Side-chain changes in a nanobody designed against Q9SJ74

The target was the protein with UniProt accession Q9SJ74.

Target sequence used: QQASIAWTYHPHNATLDLCFFGTFISPSGWVGWGINPDSPAQMTGSRVLIAFPDPNSGQLILLPYVLDSSVKLQKGPLLSRPLDLVRLSSSSASLYGGKMATIRNGASVQIYASVKLSSNNTKIHHVWNRG

Starting nanobody, numbered sequentially rather than by an antibody scheme: EVQLVESGGGLVQPGGSLRLSCAASGFTFSSYAMSWVRQAPGKGLEWIGRISTSGSTSYNPSLKSLVTISRDNSKNTLYLQMNSLRAEDTATYYCAREESRGSLDIMELPDYWGQGTTVTVSS

Predicted structure:
């Protein structure tokens, strides 16, 4: 499994800038990365950025989701639309922004995001998957 | 007590090479993943890469062509080889210990750090 994370931490505003590096299983698949501030053992409730080919254009796009029962992840294109809002959490971390740089011919993706850490928290419960 | 002491920093010309060392004591070195982190003046703490207990490495892709991390468990020493140095590589370089769990489900900032060694790349 080929995944890695690079980071830069800014102590003055407790912000961690991340780049997640992942690979697609297939050209019609998806790659997702995010955080779960409430439950580290579960995908449900995670705040994720998911890269997948737009069903209409075929171009890779990156969209934010809060994973719940309404978000259906399956082989190929996502069948659910992203949530319009990322709800602020009172938990230990918040996910901000999202930007993607892709090397689709090499089946690789770079997902850039920022995480604001609360208080003296130096741990991030993160999740990733692909399909 | 856990101690990490970096050495080998100094002035180097652009295009040059430098090898940094980190002497570890106060813990079972072979049981911990280790990392290098750098901080340029006025910038954040940028992760360079890590090396696992088994010697597997992963790197910040923006730095991968520049750096090689290695370890010698018999000498309790972590190394950072840097090549083709540029002015933007001027920074204080820190050796850091990671939690031995190493899980992708939990990312943790290192909790034990050295005092750092300064590398200056003058153009």
């Amino acid at each position: 499994q080929q995944a890695s994370i690079a980071w830069t931490y800014h102590p003055h505003n407790a912000t961690l800038d991340l780049c997640f590096f992942g690979t697609f299983i297939s050209p019609s698949g998806w790659v997702g990365w995010g955080i779960n501030p409430d439950s580290p053992a579960q995908m449900t409730g995670s705040r994720v950025l998911i890269a997948f080919p737009d069903p209409n254009s075929g171009q890779l796009i990156l969209l934010p989701y809060v994973l719940d029962s309404s978000v259906k992840l399956q082989k190929g294109p996502l069948l659910s639309r992203p949530l319009d809002l990322v709800r602020l959490s009172s938990s230990s971390a918040s996910l901000y922004g999202g930007k993607m740089a892709t090397i689709r011919n090499g089946a690789s993706v770079q997902i850039y995001a920022s995480v604001k850490l609360s208080s003296n928290n130096t741990k991030i419960h993160h999740v990733w998957n692909r399909g | 007590e856990v101690q990490l002491v970096e050495s080998g920093g100094g002035l180097v010309q652009p295009g040059g090479s430098l090898r940094l060392s980190c002497a570890a004591s106060g813990f079972t070195f072979s049981s911990y993943a280790m990392s290098w982190v750098r901080q340029a003046p006025g910038k954040g703490l940028e992760w360079i890469g890590r090396i696992s207990t088994s010697g597997s490495t992963s790197y910040n892709p923006s730095l991968k062509s520049l750096v090689t991390i290695s370890r010698d468990n018999s000498k309790n020493t972590l190394y950072l080889q840097m090549n083709s140095l540029r002015a933007e590589d001027t920074a204080t370089y820190y050796c850091a210990r990671e939690e031995s769990r190493g899980s992708l489900d939990i990312m943790e900032l290192p909790d034990y750090w050295g005092q750092g060694t300064t590398v200056t790349v003058s153009s």

Every structure and binding outcome described here was predicted by computation, not measured.

Step 1. Changing leucine 109 to glutamine, in the binder's CDR3 loop, greatly reduced predicted binding. Leu109 had rested against target Trp7, Tyr9 and Thr122, with a hydrogen bond between its backbone and that of Thr122. The variant could not be placed reliably on the target, probably because a polar amide was a poor substitute for hydrocarbon beside two aromatic rings. The starting design remained the current lead.

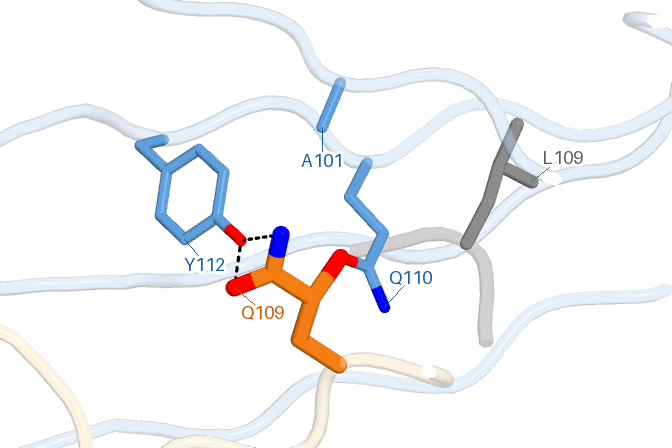
Leucine 109 to glutamine, with the binders superimposed, the old side chain gray, the new one orange, and target Ala101, Gln110 and Tyr112 blue. Throughout, dashed lines are the polar contacts of just the one model drawn; the text goes by what most predictions agree on, which may be fewer bonds.

Step 2. The change of methionine 107 to phenylalanine, also in CDR3, left predicted binding essentially unchanged. Met107 had lain among target Ile5, Leu16, Leu18 and Ile124. Phe107 exchanged the Leu18 contact for one with Trp7 and kept the rest, including a backbone hydrogen bond to Ile124. This hydrophobic patch seemed to accept either nonpolar side chain, and the change was not kept.

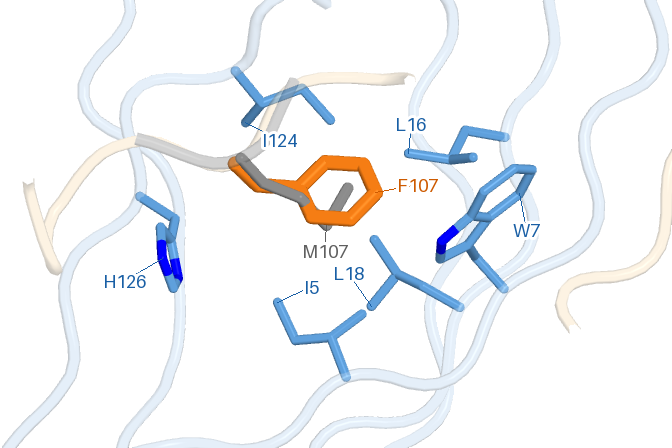
Methionine 107 to phenylalanine, with target Ile5, Trp7, Leu16, Leu18 and Ile124.

Step 3. Two CDR3 changes together, leucine 104 to threonine and glutamate 108 to alanine, gave a much poorer predicted binder. The backbone of Leu104 had hydrogen-bonded to target His126, while Glu108 had lain against the oppositely charged target Lys123. No dependable arrangement of the complex emerged, and the loss could not be assigned to either change alone. Both were discarded.

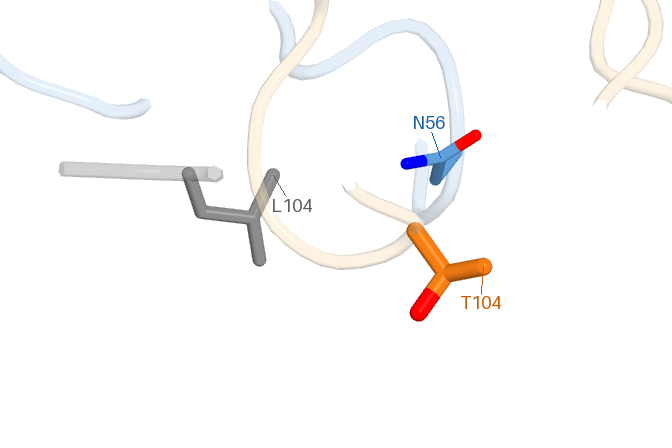
Leucine 104 to threonine in superimposed binders, with target Asn56.

Step 4. When arginine 101 to serine was paired with methionine 107 to phenylalanine, predicted binding improved. Phe107 touched target Trp7, Leu16 and Ile124 and retained its backbone bond, whereas neither residue at CDR3 position 101 made lasting contact with the target. Since phenylalanine alone had been neutral, the gain pointed to Ser101, by itself or in concert with Phe107. The contacts did not explain it, although an effect on loop shape or charge was possible. The double variant became the current lead.

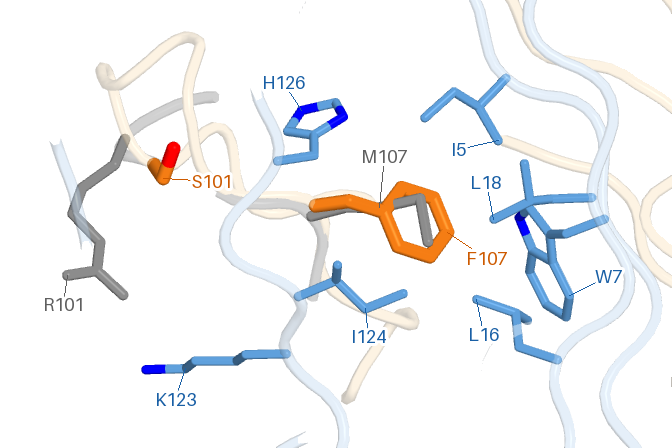
Arginine 101 to serine and methionine 107 to phenylalanine, with target residues including Ile5, Trp7, Leu16 and Ile124.

Step 5. The modelled interface deteriorated sharply on changing leucine 104 to asparagine. Leu104 had engaged target His126 only through its backbone, so the contacts gave no clear reason why the variant lacked a convincing binding position. The short amide side chain of asparagine can compete for nearby backbone hydrogen bonds and may have bent this part of CDR3. The current lead was retained.

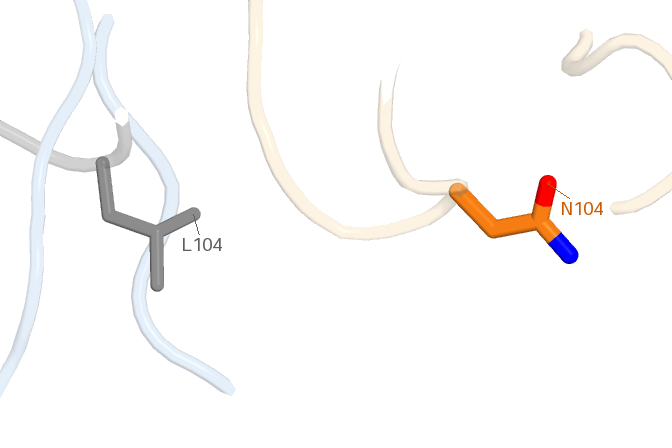
Leucine 104 to asparagine, with the two binders overlaid.

Step 6. Changing leucine 109 to valine was predicted to diminish binding severely. Leucine had reached target Trp7, Tyr9 and Thr122, but with valine the placement of the whole binder became uncertain. Hydrophobic character alone was apparently insufficient here: valine is shorter and branches nearer the backbone, so it probably could not fill the space beside the rings. Leu109 stayed.

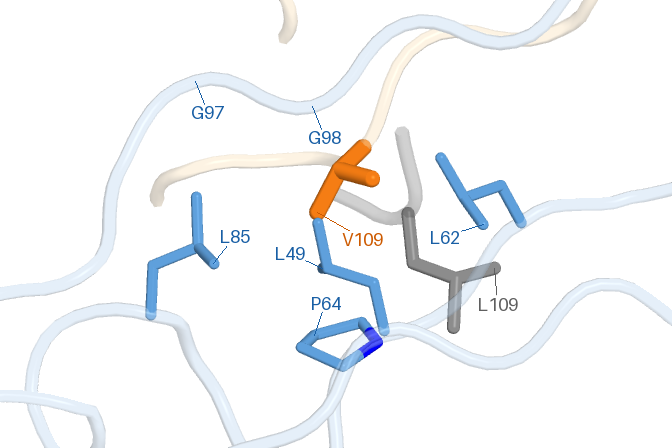
Leucine 109 to valine in overlaid binders, with target Leu49, Leu62, Pro64 and Leu85.

Step 7. Changing leucine 104 to glutamine produced a better predicted binder. The backbone hydrogen bond to target His126 persisted, and no new steady contact accounted for the gain. Glutamine carries its amide one carbon farther out than asparagine and suits an extended backbone better, so it may have added polarity without distorting the loop. Gln104 joined Ser101 and Phe107 in the current lead.

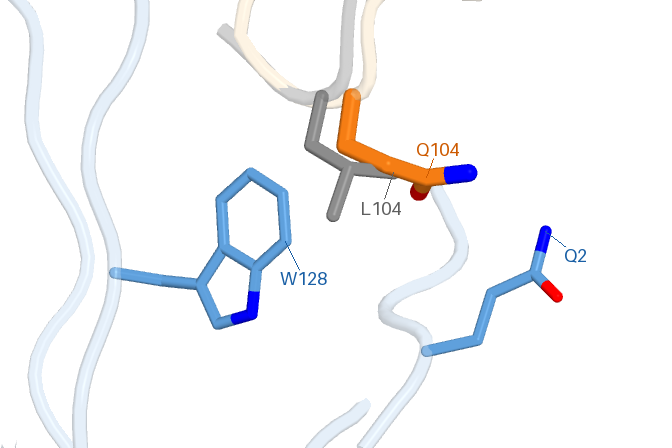
Leucine 104 to glutamine, with target Gln2 and Trp128.

Step 8. Predicted binding was about the same after the CDR3 change of aspartate 105 to threonine. Both residues bonded backbone to backbone with target His126. Elsewhere, binder Ser58 gained a hydrogen bond to target Ser4 and binder Pro61 met target Gln110, while binder Leu45 lost contact with target Pro11. Neither these adjustments nor removal of the negative charge brought an evident net benefit, and the change was set aside.

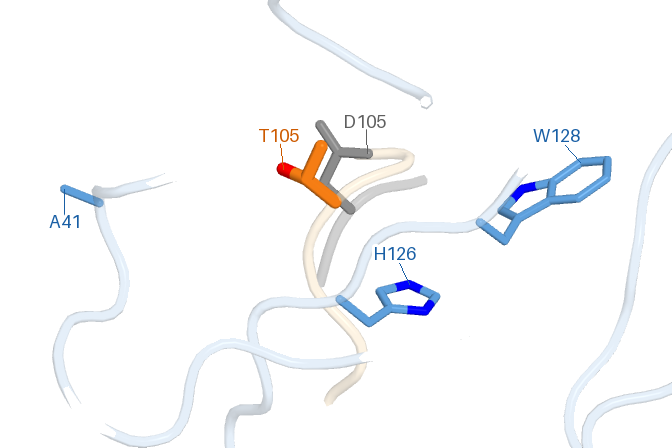
Aspartate 105 to threonine, with target Ala41, His126 and Trp128.

Step 9. Changing phenylalanine 107 to histidine strongly reduced predicted binding. In the current lead, the phenyl ring had nestled among target Ile5, Trp7, Leu16 and Ile124. Histidine yielded no trustworthy model of the complex, plausibly because its smaller, polar ring would have given up water for surroundings poor in hydrogen-bonding partners. Phe107 was kept.

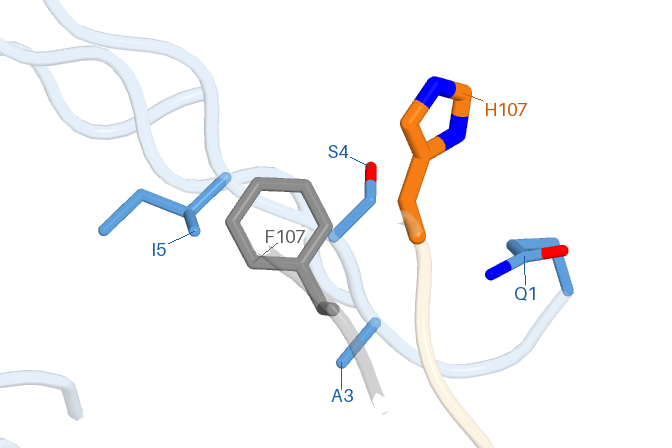
Phenylalanine 107 to histidine in superimposed binders, with target Gln1, Ala3, Ser4 and Ile5.

Step 10. Changing phenylalanine 107 to tyrosine made a far poorer predicted binder. The only addition was a hydroxyl group, yet the binder no longer settled into a well-defined position. The hydrophobic patch around target Leu16 and Ile124, which had accommodated methionine and phenylalanine, probably lacked room or a polar partner for that hydroxyl. The current lead stood.

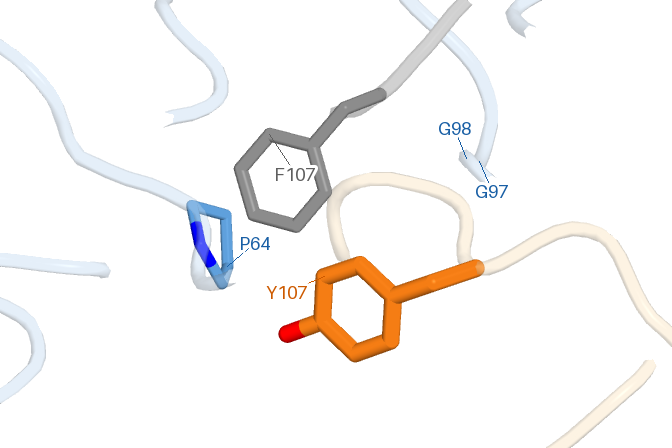
Phenylalanine 107 to tyrosine in overlaid binders, with target Pro64, Gly97 and Gly98.

Step 11. Changing aspartate 105 to methionine was predicted to boost binding. Met105 preserved the backbone hydrogen bond with target His126 and added a contact with Ala41, in a target loop. Threonine had also removed the charge, without benefit, so the likelier explanation was that a longer, nonpolar side chain could reach the alanine methyl group. This variant became the current lead.

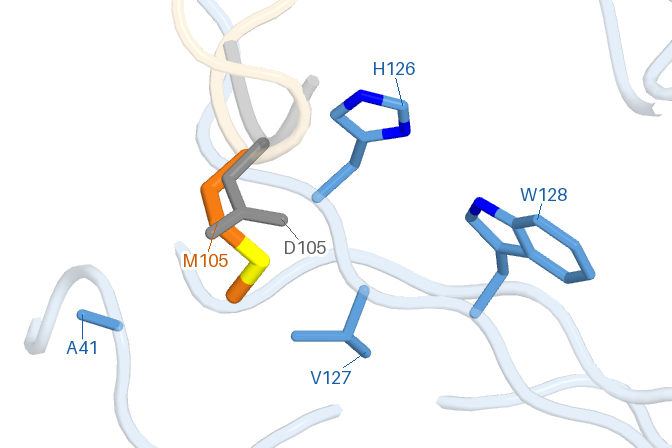
Aspartate 105 to methionine, with target Ala41, His126, Val127 and Trp128.

Step 12. Leucine 109 to glutamine was tried again, now in the current lead, and the modelled interface deteriorated greatly. Leu109 had contacted target Trp7 and Tyr9 and bonded to the backbone of Thr122, whereas Gln109 held no persistent contact. The binder shifted, losing the backbone bonds from its Met105 and Phe107 to target His126 and Ile124, and the contact of its Ile106 with target His125. New contacts from binder Leu45, Arg50 and Gly102 to target Trp7, Ser4 and His126, respectively, did not compensate. Leu109 thus appeared to anchor the whole segment, and it was retained.

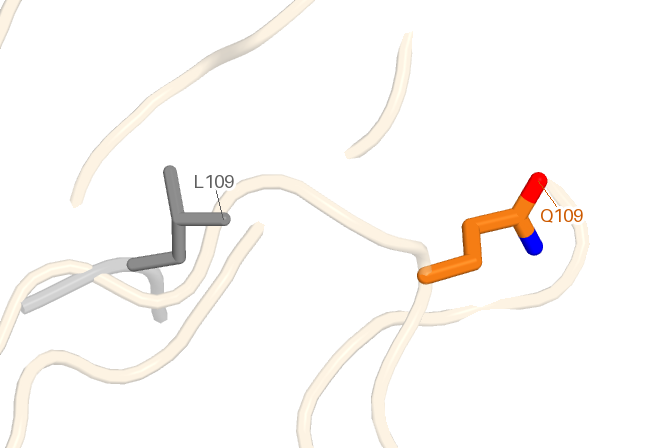
Leucine 109 to glutamine, with the two binders superimposed.

Step 13. Changing glutamate 108 to threonine left predicted binding effectively unchanged. Thr108 lay against target Lys123 as Glu108 had, suggesting that a negative charge was not essential there. This hinted that position 104 had caused the loss in step 3, although alanine at 108 was never tested alone. The change was not carried forward.

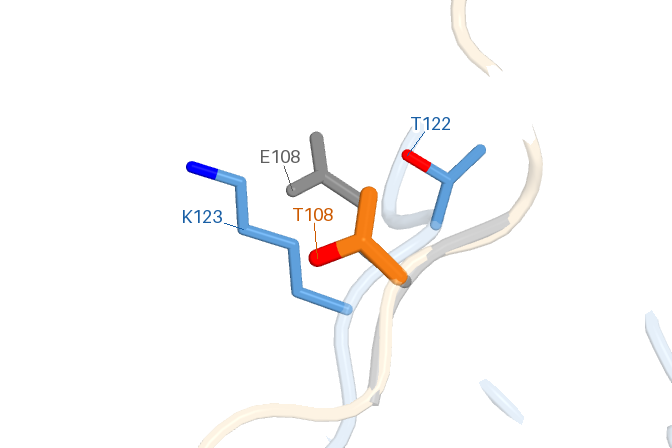
Glutamate 108 to threonine, with target Thr122 and Lys123.

Step 14. With the change of phenylalanine 107 to arginine, predicted binding was drastically reduced. The ring that had fitted against target Ile5, Trp7, Leu16 and Ile124 was gone, and no credible binding geometry was found. Burying a charged group among those residues would probably have been costly, in keeping with the results for histidine and tyrosine. The change was rejected.

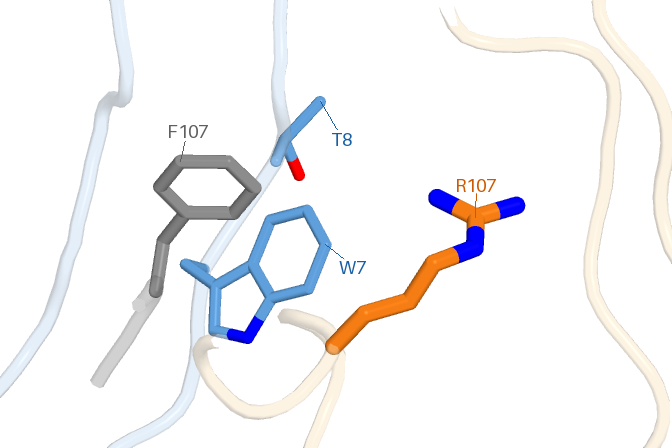
Phenylalanine 107 to arginine in overlaid binders, with target Trp7 and Thr8.

The best design overall came from step 11 and combined arginine 101 to serine, leucine 104 to glutamine, aspartate 105 to methionine and methionine 107 to phenylalanine. It was a far better predicted binder than the starting nanobody, although its interface was modelled with only moderate confidence.

Final sequence: EVQLVESGGGLVQPGGSLRLSCAASGFTFSSYAMSWVRQAPGKGLEWIGRISTSGSTSYNPSLKSLVTISRDNSKNTLYLQMNSLRAEDTATYYCAREESSGSQMIFELPDYWGQGTTVTVSS

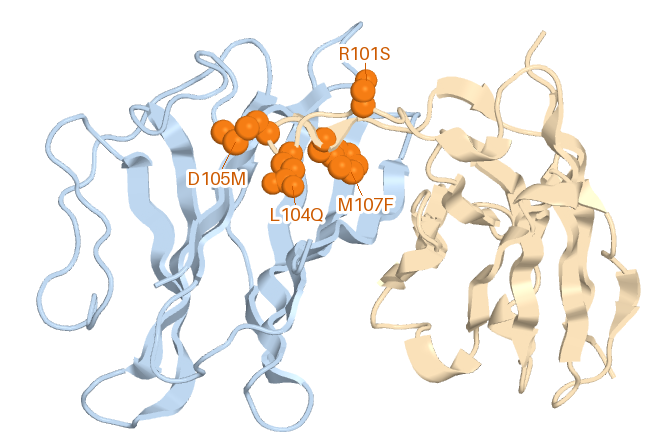
The whole final complex, with the target pale blue, the binder pale orange and the side chains that differ from the start as orange spheres.

Taken together, the predictions favored a binder that paired its backbone with two stretches of the target. CDR3 residues 105, 107 and 109 bonded to target His126, Ile124 and Thr122 in the alternating pattern of a beta strand, while framework Leu45 and Trp47 bonded to target Tyr9 and Trp7. Binder Val37, Trp47, Pro110 and Trp113 also gathered around target Trp7, although these positions were never varied.

Among side chains, the models favored leucine at binder position 109, against target Trp7 and Tyr9, and a large nonpolar residue, phenylalanine or methionine, at 107. They preferred methionine at 105, within reach of target Ala41, glutamine at 104, and serine at 101 in the company of Phe107, while 108 accepted glutamate or threonine. The changes to avoid, by the same predictions, were asparagine at 104, a shorter or polar replacement at 109, and a polar or charged group at 107, even a single added hydroxyl.